# Substitutions in a nanobody against a Lactobacillus DUF1659 protein

The target is a DUF1659 domain-containing protein from Lactobacillus.

Target sequence: MAFEKLSQSVQFNYVNEGKYGKNGKTREYKNVKFDAGADQLLTVGGALSNLMGDELGKATLITKHAIKKD

Starting nanobody, numbered sequentially along the chain: QVQLVESGGGLVQPGGSLRLSCAASGSDFSNSMMGWYRQAPGKQRELVAHILGELMELYADSVKGRFTISRDNAKNTVYLQMNSLKPEDTAVYYCNEIELPFGPGRYSGSRSYVSWGQGTQVTVSS

Backbone model:
């Protein structure tokens, strides 16, 4: 039995309580390459923060695996 | 100085396809975050898609499955393939480039330089 990576996404939550409330706004990138580094992902999240004017709160990497039968 | 030139817009019937191009000059294209945004009359400019090098692609929910962003490093060009077009896709489409400092670790690089093209009109109408 083995795990095989199927896909990966990253979710960035942006904070702006007056604009989005206390839960913020979550934006998700799909098709994240499996070899993406955390520093690279945070750099992208920060660039979007600057472009949109909203502070980056947290980032979450989501990886989906298949459980393979042998 | 980064210069961005969009092309490929036009009039198309619902269900049709268009391919937008954005030629970039004056930047390290392979390390830039490139994107497409659109603005319909009376609305705010909205994200359509981003591509970051070979790492990842982001699409707005409204275009997933219909639009594909891609790039050609040899031509310093990013593309937006738009299929199954709807009247709601009618807008001026803008290419942008965000220059990122790649290397160890800085989303707190508080300054990012954003360059915009002049836009290309896409009209989807019967």
């Amino acid at each position: 039995m083995a795990f095989e990576k199927l896909s990966q996404s990253v979710q960035f939550n942006y904070v702006n309580e007056g604009k989005y409330g206390k839960n913020g706004k979550t934006r998700e990138y799909k098709n994240v390459k499996f070899d993406a580094g955390a520093d690279q992902l945070l750099t992208v999240g920060g660039a979007l923060s600057n472009l949109m004017g909203d502070e980056l709160g947290k980032a979450t990497l989501i990886t989906k695996h298949a459980i393979k039968k042998d | 100085q980064v210069q961005l030139v969009e092309s490929g817009g036009g009039l198309v019937q619902p269900g049709g396809s268009l391919r937008l191009s954005c030629a970039a000059s004056g930047s390290d294209f392979s390390n830039s975050m490139m994107g497409w945004y659109r603005q319909a009359p009376g609305k705010q400019r909205e994200l359509v898609a981003h591509i970051l090098g070979e790492l990842m692609e982001l699409y707005a929910d409204s275009v997933k499955g219909r639009f594909t962003i891609s790039r050609d490093n040899a031509k310093n060009t990013v593309y937006l393939q738009m299929n199954s077009l709807k009247p709601e896709d009618t807008a001026v489409y803008y290419c942008n480039e965000i220059e990122l400092p790649f290397g160890p670790g800085r989303y707190s690089g508080s300054r990012s330089y954003v360059s915009w093209g002049q836009g290309t009109q896409v009209t989807v109408s019967s």

All structures and binding changes here are computed, and none has been checked by experiment.

## M56V and I98F

Bearing M56V in CDR2 and I98F in CDR3, the binder is predicted to bind less strongly. One hydrophobic side chain shrinks and another grows, but neither the start nor the mutant can be placed reliably on the target, so contacts offer no explanation. The start remains the current lead.

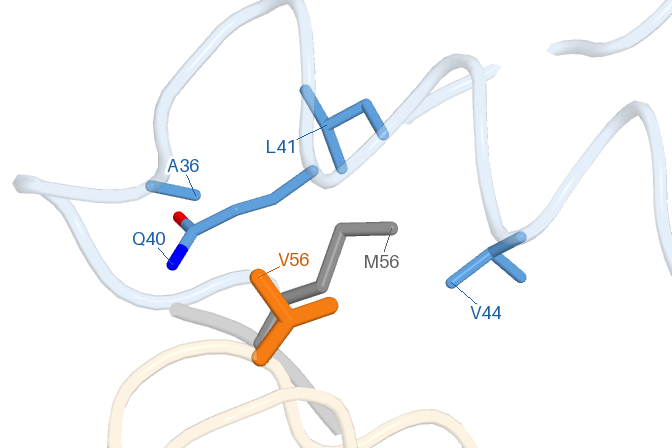
M56V near target A36, Q40, L41 and V44, with the old binder overlaid on the new pose (old side chain gray, new orange, target residues blue). Each close-up shows one of several predicted models, with close polar atoms joined by dashes; some don't hold up in repeat predictions, and the text doesn't count them.

## M33I and G109L

Next come M33I and G109L. Predicted affinity: about the same. CDR1 gains a branched side chain and CDR3 loses a flexible glycine, yet the binding mode stays uncertain. Neither substitution is kept.

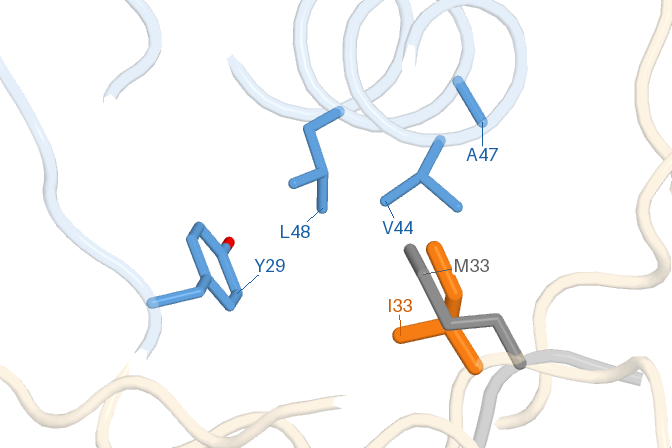
M33I beside target Y29, V44, A47 and L48.

## E54F, R106G and Y107D

What E54F, R106G and Y107D do, basically, is leave predicted binding roughly as it was. Rearranging charges and aromatic rings across CDR2 and CDR3 yields no dependable pose, and the lead stays.

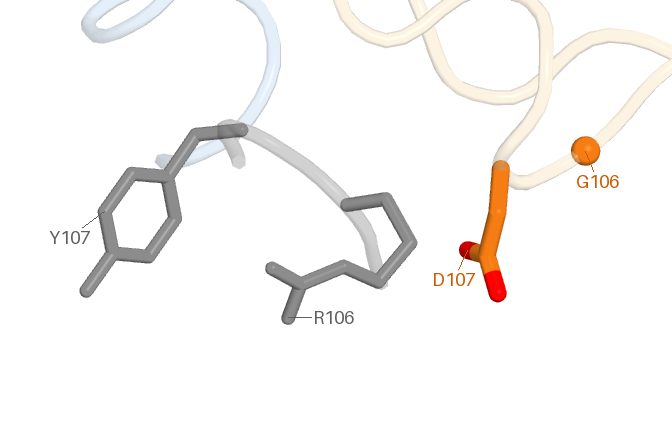
Y107D and R106G, with the old binder overlaid on the new pose and no target residue near enough to draw.

## M56K, L58M and I98N

Here M56K, L58M and I98N are examined, and modelled binding is diminished. Making positions 56 and 98 charged or polar may remove useful hydrophobic surface, though there is no trustworthy complex to check that against.

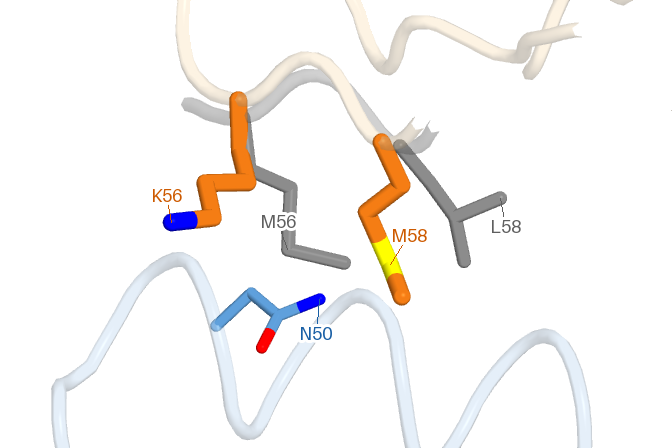
M56K and L58M near target N50, with the old binder overlaid on the new pose.

## M33R, L55R and F102Y

With M33R, L55R and F102Y, the binder is expected to bind more weakly. Arginine is costly to bury, which could matter in CDR1 and CDR2, but the contacts remain unresolved.

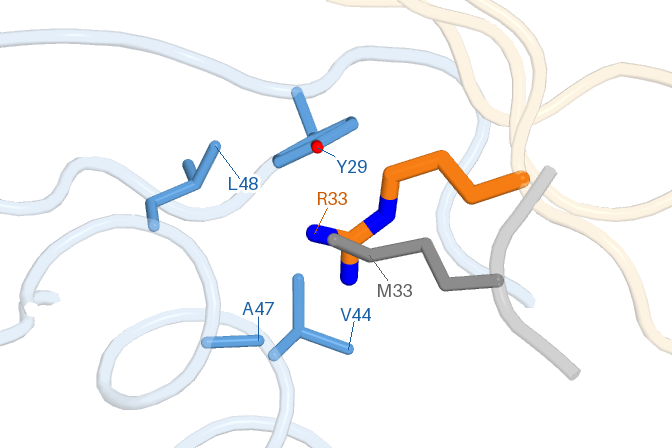
M33R beside target Y29, V44, A47 and L48.

## E57L and L100S

For E57L and L100S, computed affinity is roughly maintained. CDR2 becomes greasier and CDR3 more polar without the binder settling into a clear pose, so the start is still the lead.

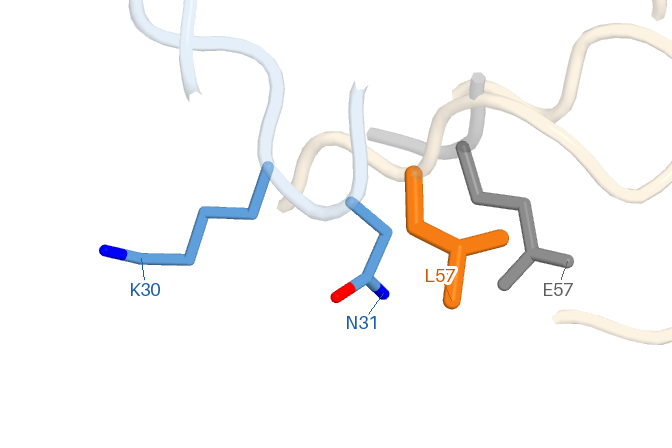
E57L beside target K30 and N31.

## L58Q and L100P

What L58Q and L100P do is reduce predicted binding. Two leucines give way to a polar amide and a backbone-restricting proline. With the placement uncertain, the loss cannot be traced to a contact.

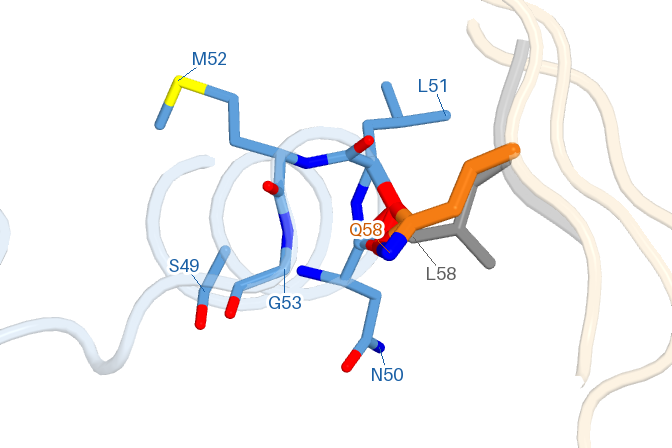
L58Q near target S49 through G53, with the old binder overlaid on the new pose.

## L58F and R106S

Here the mutant carries L58F and R106S, and predicted binding is enhanced. A well-defined pose now appears. In CDR2, F58 rests against target R27 and Y29, while in CDR3, S106 hydrogen-bonds to target T43.

A phenyl ring suits the flat faces of arginine and tyrosine, and a small hydroxyl suits a threonine on a helix surface. Either substitution could drive the gain, and both go into the new lead.

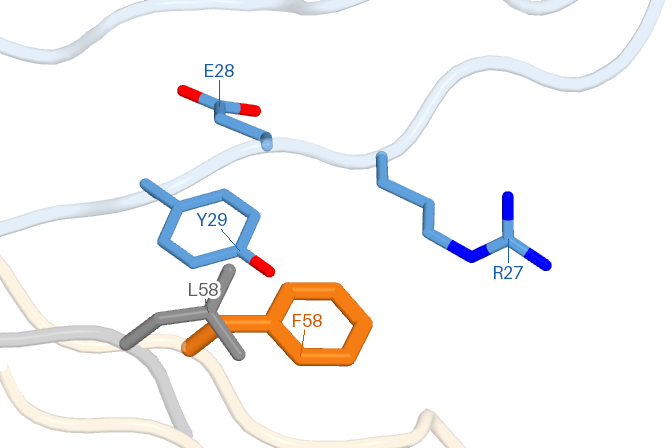
L58F beside target R27, E28 and Y29.

## M33I, L52V and I98V

Bearing M33I, L52V and I98V, the binder is predicted to bind far more strongly. I33 keeps methionine's contacts with target V44 and L48, and V98 still meets target L51. In CDR2, L52 only grazes target V44, whereas the shorter V52 sits against both V44 and Y29.

Nearby, binder M56 gains target F12 and L41, and binder L55 trades packing against target K33 for Q40. Binder Y37 and L100 lose target L51 and T43, respectively. Compact, beta-branched side chains plausibly let CDR2 settle closer to the hydrophobic surface between the target's helix and strands. All three are carried forward, with their individual shares unknown.

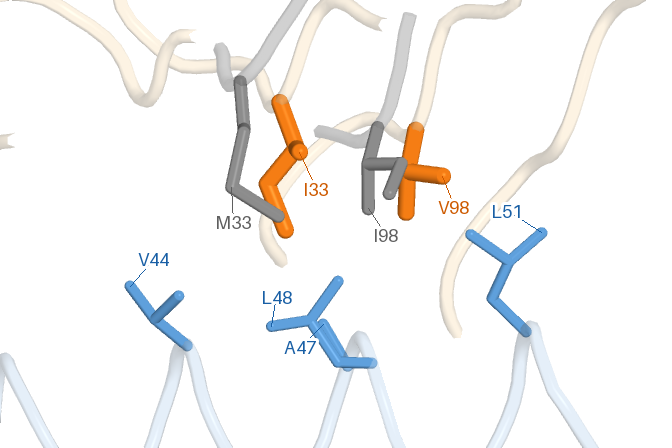
M33I and I98V beside target V44, A47, L48 and L51.

## M56V and P101I

Next are M56V and P101I. Predicted affinity: much worse. In the current lead, M56 reaches among target V10, F12, Y29, V32, L41 and V44, and P101 lies against target T43. The mutant has no reliable pose. Valine may be too short for that pocket, although the CDR3 substitution could contribute.

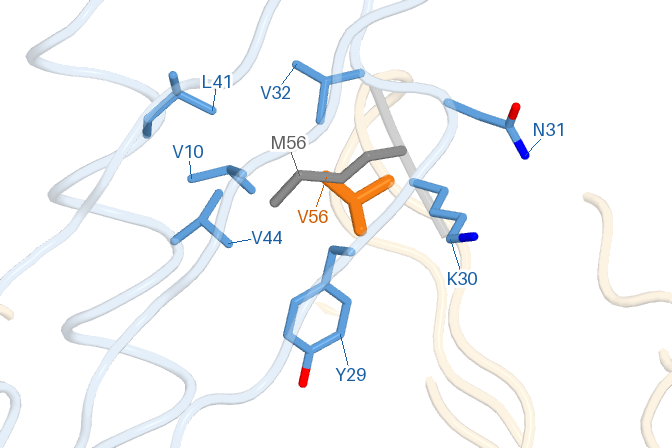
M56V among target V10, Y29, V32, L41 and V44.

## M56L, P101Y and F102Q

What M56L, P101Y and F102Q do is sharply reduce modelled binding, leaving the pose undefined. Leucine keeps position 56 hydrophobic, but its fork may not fit where flexible methionine does. Tyrosine also replaces the proline against target T43, while binder F102 has no persistent contact to lose.

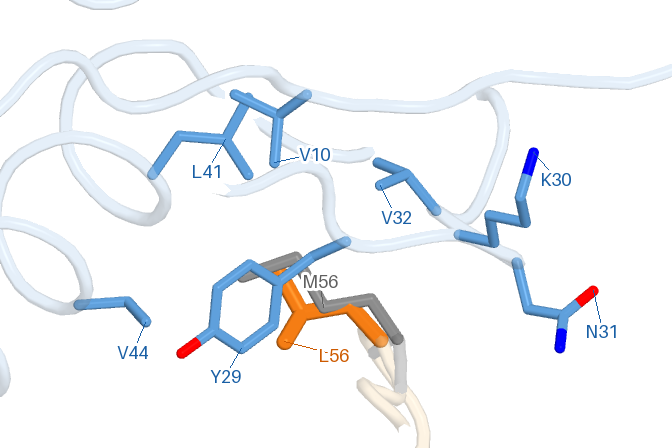
M56L among target V10, Y29, V32, L41 and V44.

## M56Y, F58D and P101K

Here M56Y, F58D and P101K are tested, and predicted binding is greatly diminished. No clear pose survives. Tyrosine may crowd the methionine pocket, and lysine replaces the proline touching target T43. Aspartate could in principle pair with target R27, but it gives up the ring that lies against R27 and Y29.

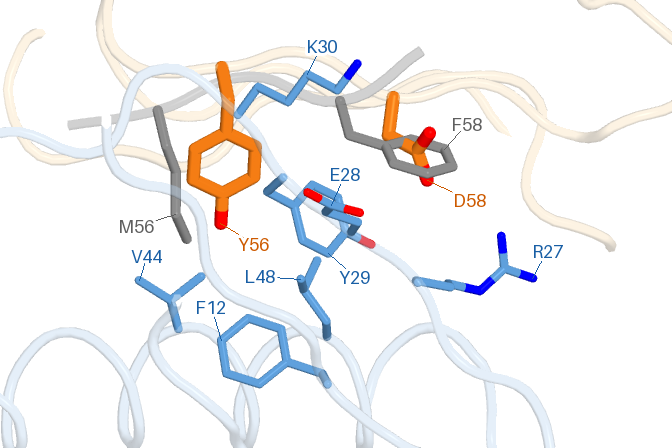
M56Y and F58D near target F12, R27, Y29, V44 and L48.

## I33M, E54K and F58S

Carrying I33M, E54K and F58S, the binder is expected to bind far less strongly, and its placement becomes uncertain. Binder E54 forms a salt bridge with target K33 in the lead, so lysine probably brings repulsion. Serine removes the ring at 58, and methionine returns to the position facing target V44 and L48. These effects cannot be separated.

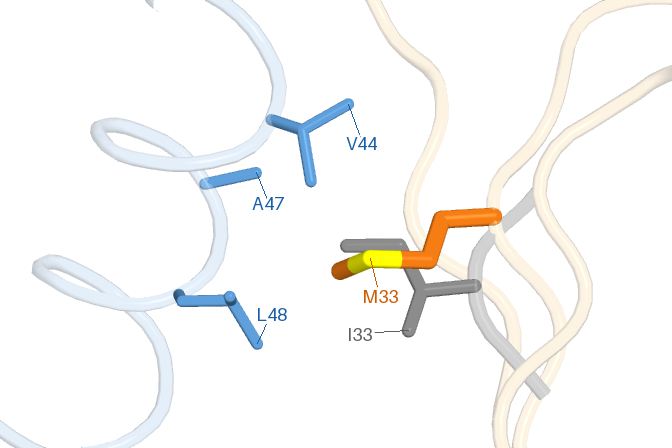
I33M beside target V44, A47 and L48.

## V52H, P101L and S112A

For V52H, P101L and S112A, computed affinity is much worse. This mutant keeps a pose, in which H52 touches target V44 but loses Y29. L101 no longer holds target T43, and A112 loses serine's light touch on target A47 and N50.

Binder E57 and L100 also stop packing against target N31 and V44, respectively. A larger, polar histidine in a snug hydrophobic spot may loosen the fit, though the CDR3 substitutions could too.

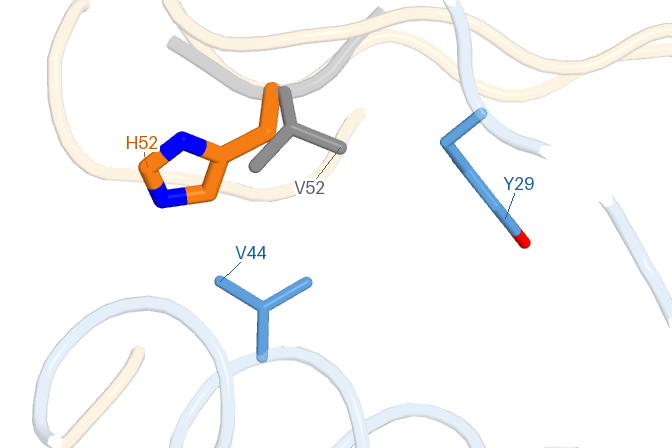
V52H beside target Y29 and V44.

## L55P, N96K and F102L

What L55P, N96K and F102L do is cut predicted binding severely, with no dependable pose left. In the lead, L55 contacts target A36 and Q40 and makes a main-chain hydrogen bond with the backbone of target K33. Proline lacks an amide hydrogen and constrains the loop, so it could disrupt that pairing. K96 also puts a charge where asparagine brushes hydrophobic target L51.

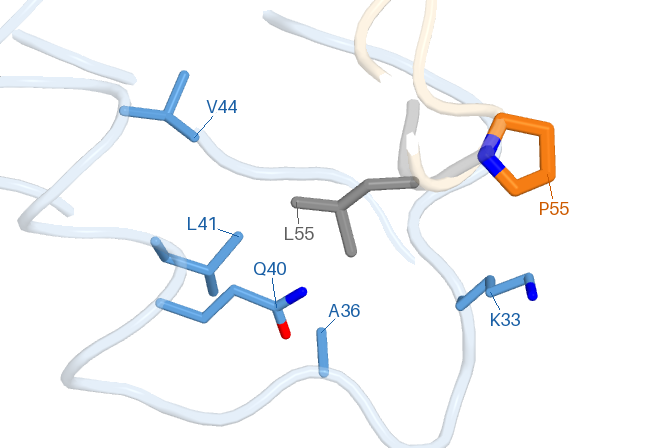
L55P near target K33, A36, Q40, L41 and V44, with the mutant overlaid on the earlier pose.

## H50F and E54G

Here H50F and E54G are examined. Modelled binding is greatly diminished, and the pose is unresolved. Binder H50 both leans on target Y29 and hydrogen-bonds to it, and phenylalanine cannot supply that bond. Glycine removes the salt bridge to target K33, so losing either polar link from CDR2 may be responsible.

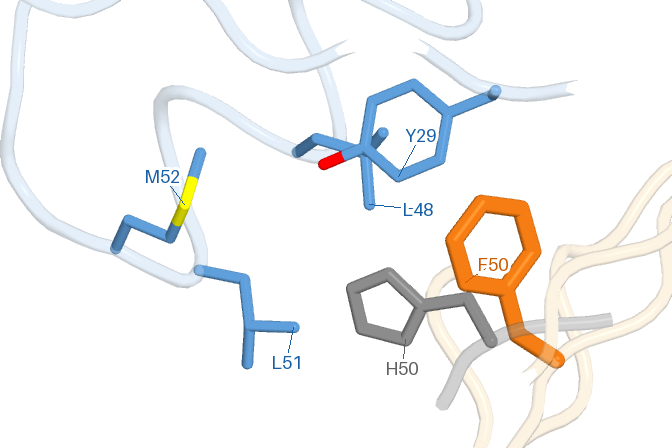
H50F beside target Y29, L48, L51 and M52.

## L55F, F58V and P101V

With L55F, F58V and P101V, the binder is predicted to bind much more weakly and cannot be placed reliably. All three positions stay nonpolar, which suggests that shape matters. F55 may crowd target A36 and Q40, V58 offers less surface to target R27 and Y29, and V101 removes proline's constraint near target T43.

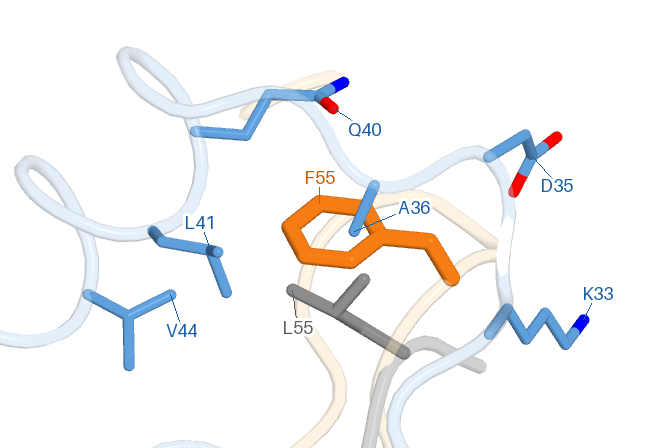
L55F beside target K33, D35, A36, Q40, L41 and V44.

## M56Q, E57Q and S110N

Next are M56Q, E57Q and S110N. Predicted affinity: far worse, with no settled pose. Glutamine has roughly methionine's reach, but its amide probably suits the hydrophobic pocket poorly. The other substitutions may disturb hydrogen bonds from binder E57 to target K30 and N31, and from binder S110 to target N50.

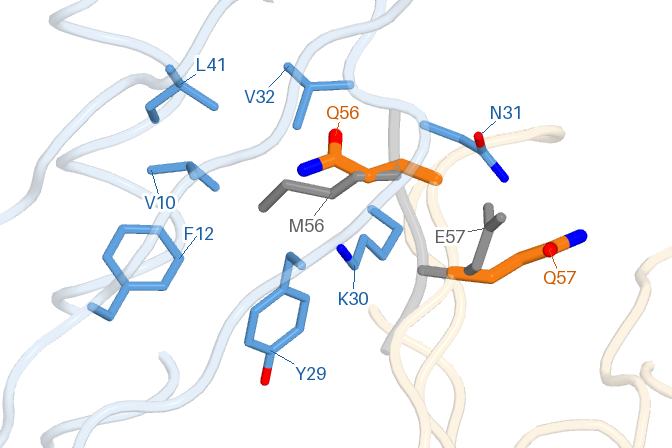
M56Q and E57Q near target F12, Y29, K30, N31 and V32, with the mutant overlaid on the earlier pose.

## E57T, P101N and F102Y

What E57T, P101N and F102Y do, basically, is boost predicted binding. T57 keeps the backbone pairing with target K30 while giving up target N31. N101 only skims target T43, but Y102 now lies against target Q40 and T43, where phenylalanine has no lasting contact.

Binder S106 adds packing against target T43, and binder Y107 gains a hydrogen bond to target D39. Binder L55 swaps its backbone bond with target K33 for one to N31 and leaves A36, while binder I33 loses target V44. A better seating of CDR3 along the helix may outweigh those losses. All three substitutions are kept.

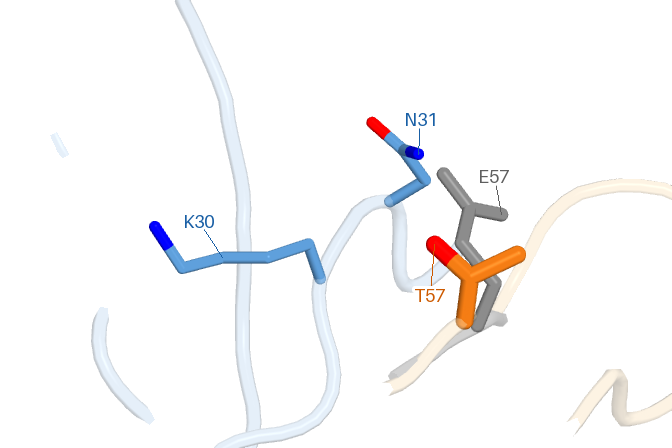
E57T beside target K30 and N31.

## What this target wants from a binder

The best design overall combines M33I, L52V, E57T, L58F, I98V, P101N, F102Y and R106S. It has a confidently modelled interface and is predicted to bind far better than the start.

Final sequence: QVQLVESGGGLVQPGGSLRLSCAASGSDFSNSIMGWYRQAPGKQRELVAHIVGELMTFYADSVKGRFTISRDNAKNTVYLQMNSLKPEDTAVYYCNEVELNYGPGSYSGSRSYVSWGQGTQVTVSS

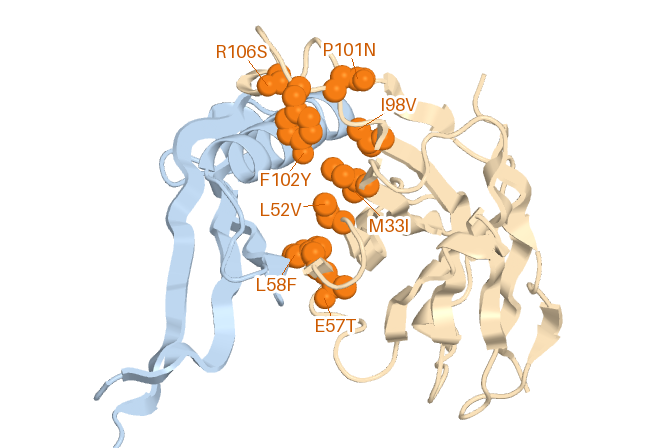
The whole final complex, with the target pale blue, the binder pale orange and side chains that differ from the start as orange spheres.

The predictions favor compact hydrophobic side chains against the target's helix: binder I33 on L48, V52 and L100 on V44, and V98 and V114 on L51. Along the target's strand and adjoining loop, they favor an aromatic binder F58 against R27 and Y29, a hydrogen-bonding H50 at Y29, and a flexible, nonpolar M56 against Y29 and V32. Backbone hydrogen bonds tie binder L55 and T57 to target N31 and K30.

In CDR3, the models favor hydroxyl-bearing side chains along the helix's polar residues. Binder Y102 meets target Q40 and T43, S106 bonds to T43, Y107 to D39, and S112 to N50.

The predictions argue against replacing binder M56, removing the ring at 58, putting proline at 55, or placing a bulky polar residue at 52. Position 101 accepts asparagine in the final combination, so its proline appears dispensable. Every mutant carries several substitutions, which makes each of these single-position preferences an inference.